# Interface mutations in a minibinder against a TipAS domain

## The covered surface

The binder covers a largely helical surface of a bacterial TipAS antibiotic-recognition domain-containing protein, where aromatic and aliphatic side chains lie among charged ones. The 74-residue minibinder lays helix 1 mainly along the target's N-terminal region and helix 2 across its central and later helices.

Target: MEKAGIFEGFTPEEEEYYSKEAERLYDPETVRESNRKWKSYRAIEQKRILAEGKAVYLDMIAAMPKGAGSPEVQAIVGRWRANMSHFWTPRLEQLVPLAENYGADPRFKSNFDAMSPGLAEFMGESVRIYVEKLKG

Starting binder: SLEELKKELIIMRKMEQIADQKLEKVKKKLEEKDDDDDDDEEDLELSIFYLMQQLGPFSVIAKHLEEEYEKLSQ

The two are predicted to dock like this:
Amino acid sequence: MEKAGIFEGFTPEEEEYYSKEAERLYDPETVRESNRKWKSYRAIEQKRILAEGKAVYLDMIAAMPKGAGSPEVQAIVGRWRANMSHFWTPRLEQLVPLAENYGADPRFKSNFDAMSPGLAEFMGESVRIYVEKLKG
Amino acid sequence: SLEELKKELIIMRKMEQIADQKLEKVKKKLEEKDDDDDDDEEDLELSIFYLMQQLGPFSVIAKHLEEEYEKLSQ
């Protein structure tokens, strides 16, 4: 049996229900606003935003030799944070856990390793420094 | 409360599960379309990035809620 847009074990109604519950519990104004904002983009704009997000990682790979604390890497972390706002806006204390998950969770680490070995861990280190500088 | 944390955790784990299943399907499609369909390949790669942006917050929040639940349930 084949169904477009339907996942095994979940109906469209179940996905809608859990999506609304997640919006209600997780910071519904931020999640709801980002979901509406994302759906309002034309397909070409959505592709451009996603390509910009991928470009952040490509630029980070090129900047890795300069070190996580370098001004170049720190500026790229700022771009990472800014691009994320099209999807959801993390609070400052959430940034490090998000980035450290890249190296801790195999689903993310395998994707980053395919781009460049060590990138996931470098992202975690770079974001840690970024957040520490903002705390001052 | 403990019951509220349990409800939030269940919801976040379900949302994580949904995003993970979508991601696996897109990855499988990309592996199967490794031939001359360049336009479809770019769209699938961008879909992976989109789904990873969904998966990250759900996973991190669920882990935090799980840790809080364990603390309160001692």

All structures are predicted, and the binding outcomes are computed from them rather than measured. Every mutation is in the binder, and each variant is compared with the reference, the best design up to that point.

## Helix 1 and the target's N-terminal region

K22->W replaces a lysine that grazes target E15. Benchmarked against the reference, the variant ranks lower for predicted binding. The pose shifts, W22 settles on target P28, and binder K14 and M15 lose target Y18. The bulky ring may favor a placement that sacrifices existing packing.

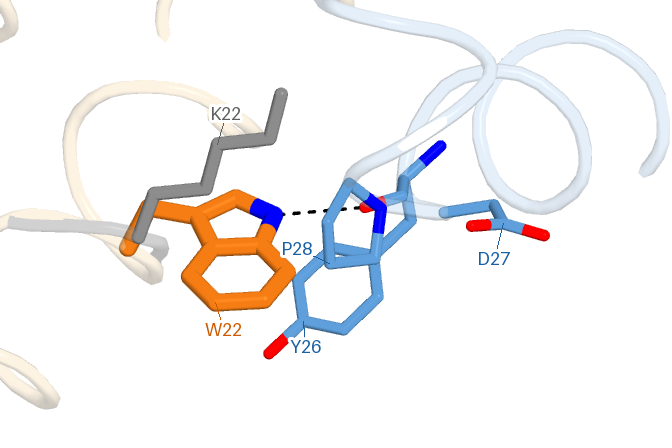
K22->W near target Y26, D27 and P28, with the old binder overlaid on the new pose (old side chain gray, new orange, target residues blue). The close-ups each come from a single predicted structure, whose polar contacts are dashed; some don't hold up in repeat predictions, and the text doesn't count them.

K22->V puts a small, branched residue in place of the same lysine. The binder bearing it falls far below the reference in predicted binding, and no reliable pose emerges. Both replacements remove a positive charge near target E15, which may matter more than the light contact suggests.

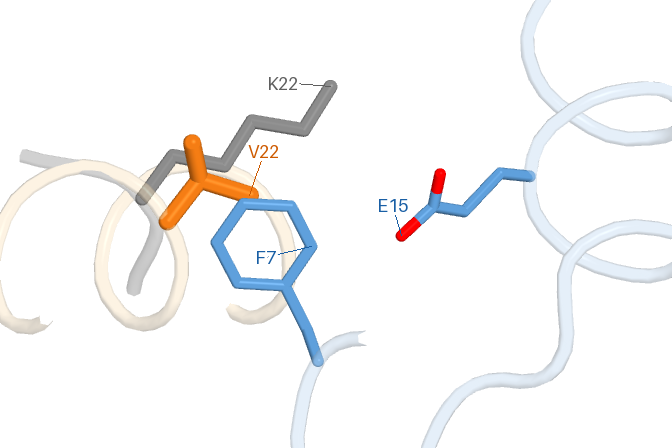
K22->V overlaid on the earlier pose, beside target F7 and E15.

M15->W enlarges a methionine that lies against target Y18, S19 and A22. The modelled complex weakens, and the binder cannot be placed with confidence. A flexible chain probably follows this helical surface better than a rigid indole.

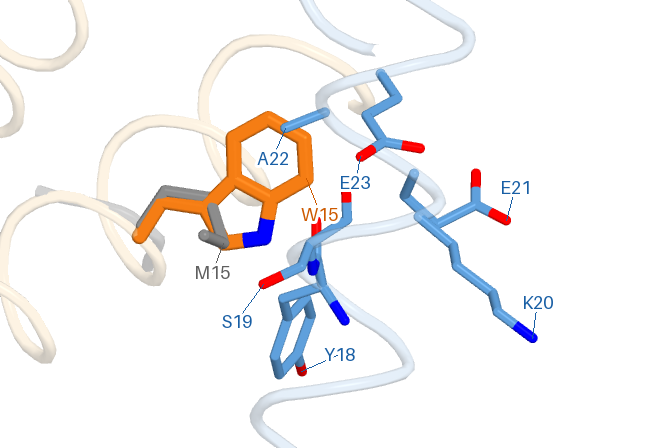
M15->W overlaid on the earlier pose, along target Y18, S19 and A22.

## Helix 2 and neighboring positions

L46->F alters a leucine resting on target K47 and L50. After this mutation, the binder is expected to bind about as before. F46 keeps both partners and adds target A51, while binder Y50 loses target L50, so gain and loss may cancel.

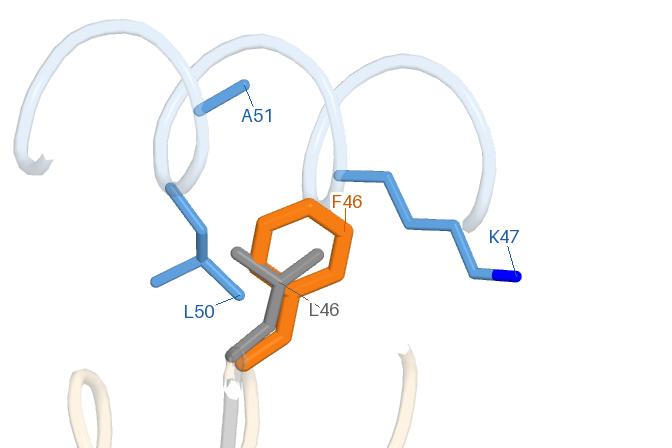
L46->F with target K47, L50 and A51.

H64->E introduces an acid where histidine has no stable target contact. It is predicted to enhance affinity and becomes the reference. E64 forms a salt bridge with target R91 and a hydrogen bond to target Q94. These plausibly anchor the end of helix 2, outweighing a lost salt bridge between binder D20 and target R107.

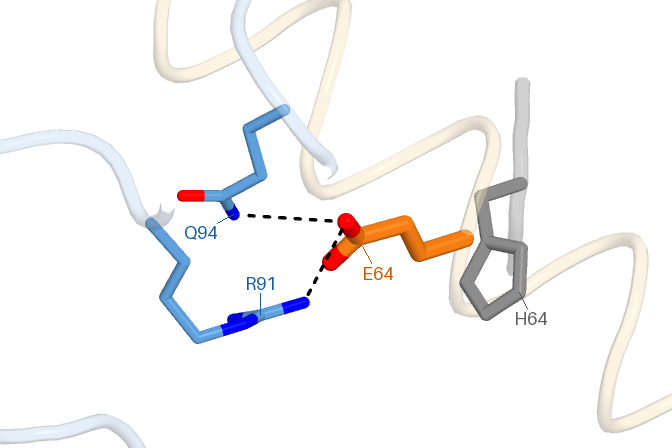
H64->E with target R91 and Q94.

F49->V shrinks a side chain that contacts target K54, Y57 and M115. The modelled interaction is essentially unaffected. V49 lies against target L50 and K54, suggesting that the ring's longer reach is dispensable.

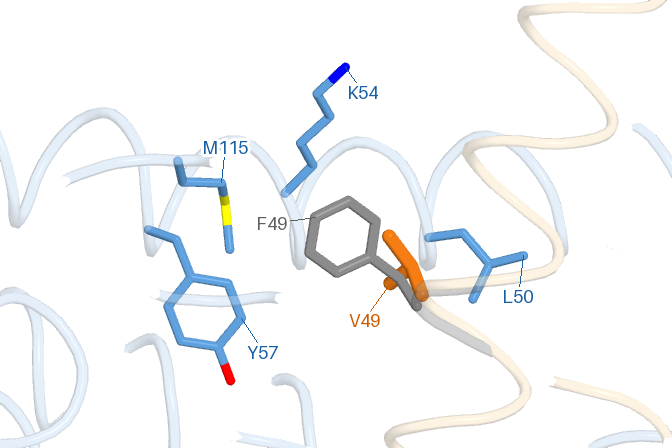
F49->V among target L50, K54, Y57 and M115.

L9->W changes a helix 1 leucine with no lasting target contact. Against the reference, the variant ranks lower for predicted binding. W9 finds no steady partner either, and binder F49 trades target K54 for F87. The contacts do not clearly explain the decline.

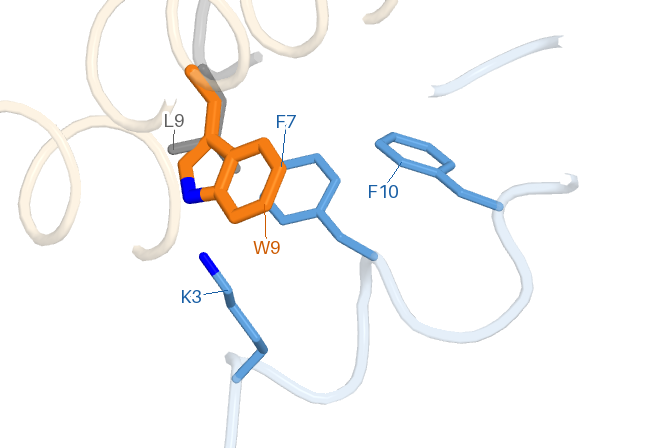
L9->W near target K3, F7 and F10, with the old binder overlaid on the new pose.

E64->Q neutralizes the glutamate paired with target R91 and Q94. The resulting binder underperforms the reference in prediction. Q64 holds neither partner, despite its similar size and ability to hydrogen-bond. Histidine also fails to engage them, so the negative charge appears to be what counts.

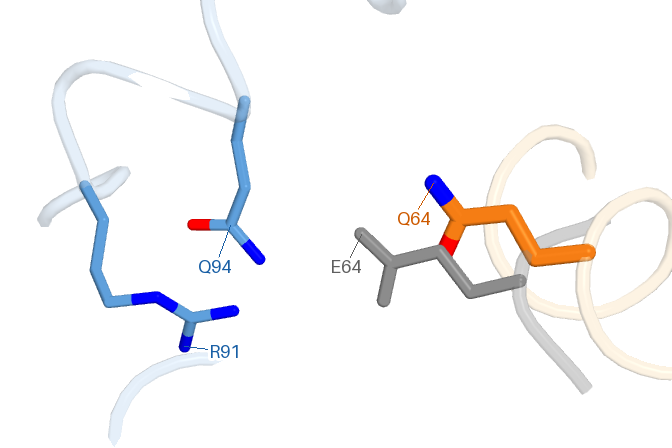
E64->Q beside target R91 and Q94.

K63->S shortens a lysine that hydrogen-bonds to target N101. The modelled complex holds about as well as before. S63 makes no persistent contact, and binder S59 also loses its bond to N101. These bonds probably contribute little, as is common when water competes for the same groups.

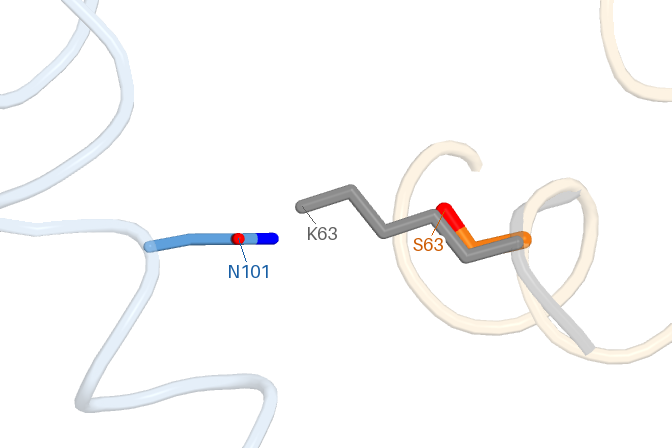
K63->S beside target N101.

## The aromatic patch and its flanks

Q54->F places a ring at a helix 2 position that lacks a steady target contact. The binder is predicted to bind more loosely. F54 reaches target F10, Y18, F87 and W88, but the pose moves: binder I11 and M12 lose target A22, and binder K14 loses F10. The new aromatic packing seems to come at the expense of helix 1.

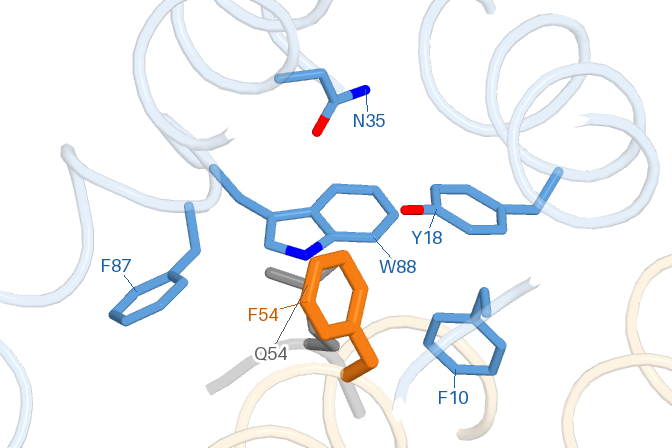
Q54->F among target F10, Y18, F87 and W88.

E42->P replaces a glutamate that only brushes target K47. This is predicted to reduce affinity. P42 has no stable partner, and packing is lost between binder F49 and target K54, and between binder E16 and D20 and target R107. Proline lacks a backbone amide hydrogen and may disturb the start of helix 2; losing the acid near K47 could also contribute.

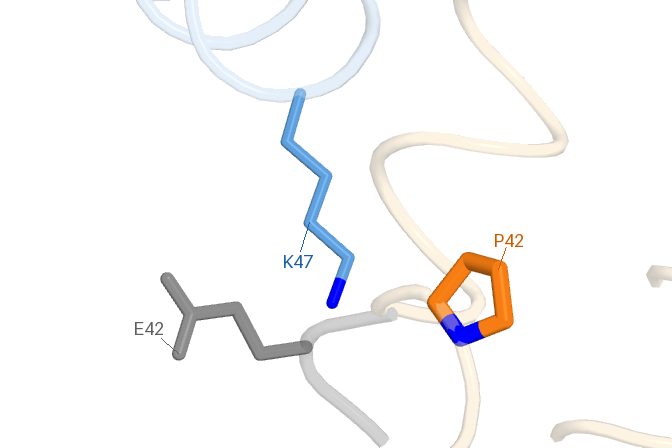
E42->P near target K47, with the old binder overlaid on the new pose.

Q53->F exchanges a glutamine lying on target F87 for an aromatic residue. The modelled interaction suffers. F53 still contacts F87 and gains no further partner. The site may have little room for a ring, although the contacts do not establish this.

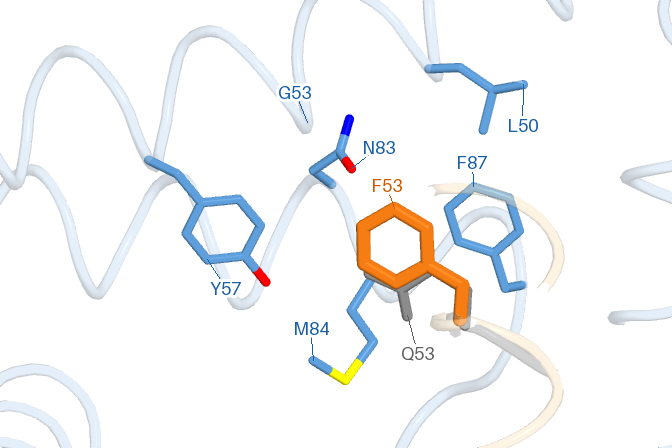
Q53->F with target N83, M84 and F87.

E8->L makes a helix 1 residue that touches target L25 hydrophobic. The variant ranks below the reference for predicted binding. L8 contacts target A22 as well as L25, but binder I11 loses L25 and binder M12 loses A22 and Y26. Leucine may simply displace its neighbors from their packing sites.

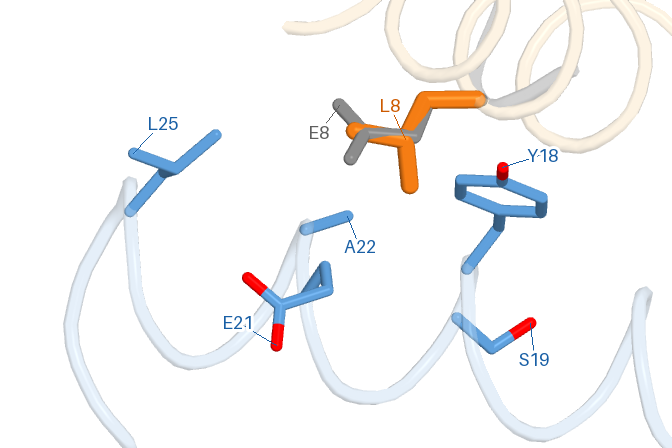
E8->L near target A22 and L25, with the old binder overlaid on the new pose.

F49->H substitutes a smaller, polar ring for the phenylalanine on target K54, Y57 and M115. This binder is predicted to perform like the reference. H49 retains only Y57. Together with the valine variant, this suggests a tolerant position.

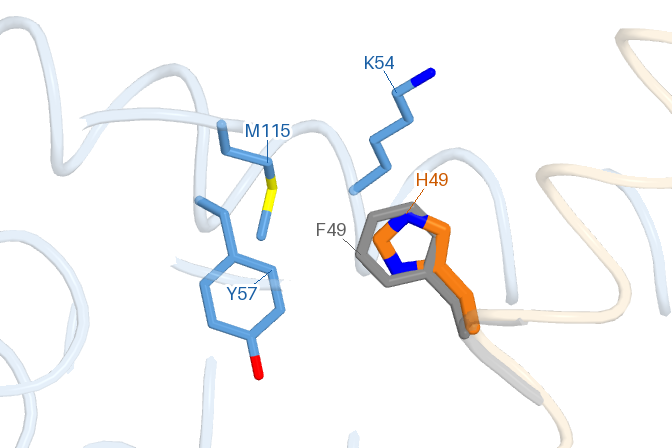
F49->H with target K54, Y57 and M115.

## Around target Y26, W88 and R107

I61->P replaces an isoleucine that rests on target Y26. The modelled complex weakens sharply. P61 just grazes target Q94, the pose shifts, and binder M12 also loses Y26. Proline probably both distorts helix 2 and removes useful hydrophobic packing.

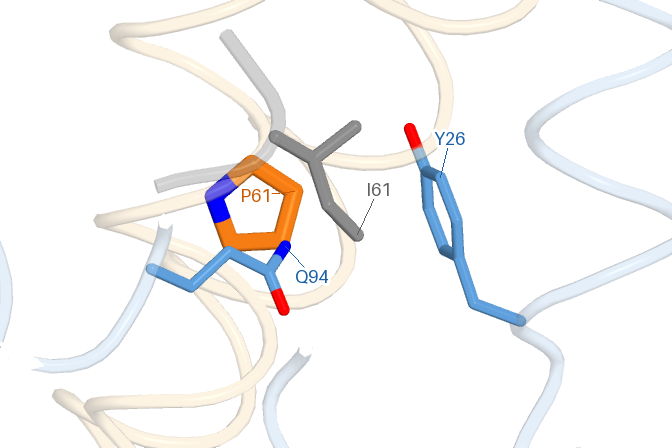
I61->P with target Y26 and Q94.

P57->M changes a proline within helix 2 that contacts target W88. The binder is expected to bind much more tightly, and this variant becomes the reference. M57 keeps W88 and extends to target T30 and S34, while binder E42 gains a salt bridge with target K47. Methionine plausibly fills space that proline cannot reach and allows a more regular helix.

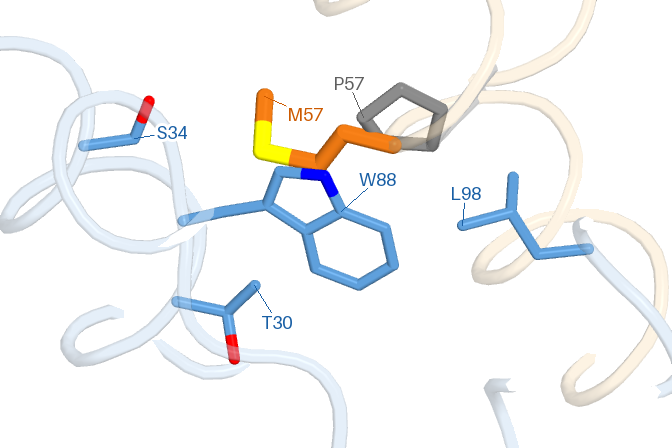
P57->M with target T30, S34 and W88.

I11->S puts a small polar residue in place of an isoleucine against target Y18, E21 and A22. The mutation is predicted to preserve affinity. The pose changes, with S11 hydrogen-bonding to target D27 and binder M12 moving from target A22 and Y26 to P28. The alternative contacts may compensate, so isoleucine is not necessarily idle in the original pose.

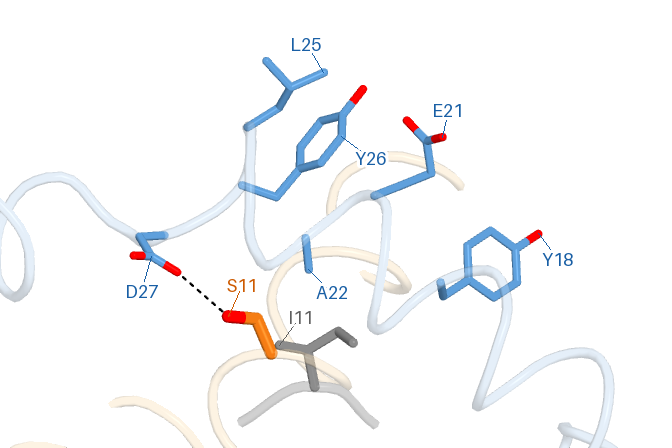
I11->S with target Y18, E21, A22 and D27.

L55->D introduces a charge where leucine lies on target R107 and F108. The predicted interaction is poorer. D55 forms a salt bridge with R107 and still touches F108. The ion pair probably fails to repay the cost of stripping water from a carboxylate beside an aromatic ring.

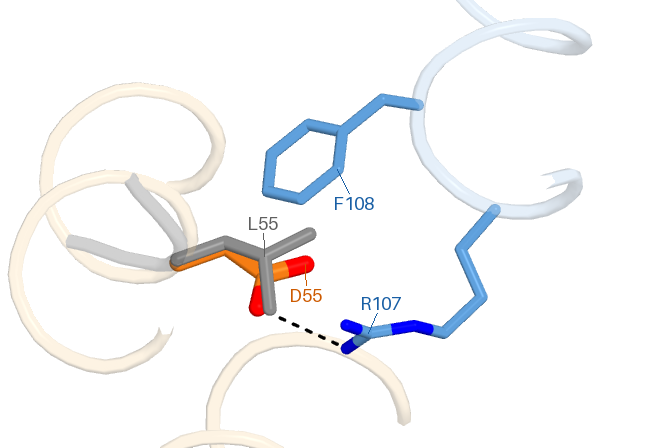
L55->D with target R107 and F108.

Q53->A trims the glutamine, which now contacts target M84 and F87. The variant ranks about level with the reference for predicted binding. A53 keeps F87 but not M84. Given the phenylalanine result, this position seems to accept a loss of bulk more readily than a gain.

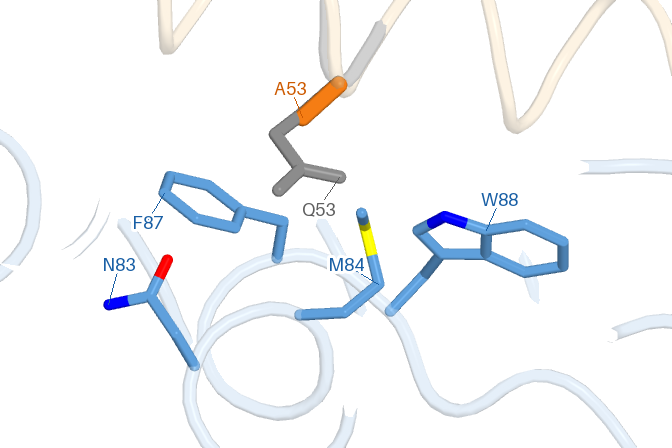
Q53->A near target M84 and F87.

## What the target favors

The best design carries H64->E + P57->M. It ranks far above the starting binder for predicted binding, with a confidently modelled interface.

Final binder: SLEELKKELIIMRKMEQIADQKLEKVKKKLEEKDDDDDDDEEDLELSIFYLMQQLGMFSVIAKELEEEYEKLSQ

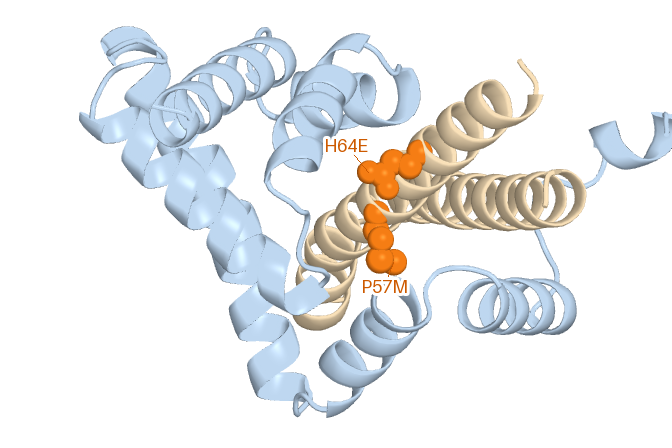
The final complex, with the target pale blue, the binder pale orange and the side chains that differ from the start as orange spheres.

On helix 2, the predictions favor a long, flexible hydrophobic residue at binder position 57, reaching target T30, S34 and W88, and an acid at 64, facing target R91 and Q94. They also favor retaining binder L55 against target R107 and F108, and I61 against target Y26. On helix 1, they favor methionine at 15 beside target Y18 and lysine at 22, which forms a salt bridge with target E15 in the final model.

Binder positions 46, 49 and 63 tolerate the replacements tried, 53 accepts alanine, and 11 accepts serine with a change of pose. The predictions argue against proline at 42, 57 or 61, large aromatics at 9, 15, 22, 53 or 54, leucine at 8 and aspartate at 55. On this surface, added contacts appear most useful when they leave the packing of both helices largely in place.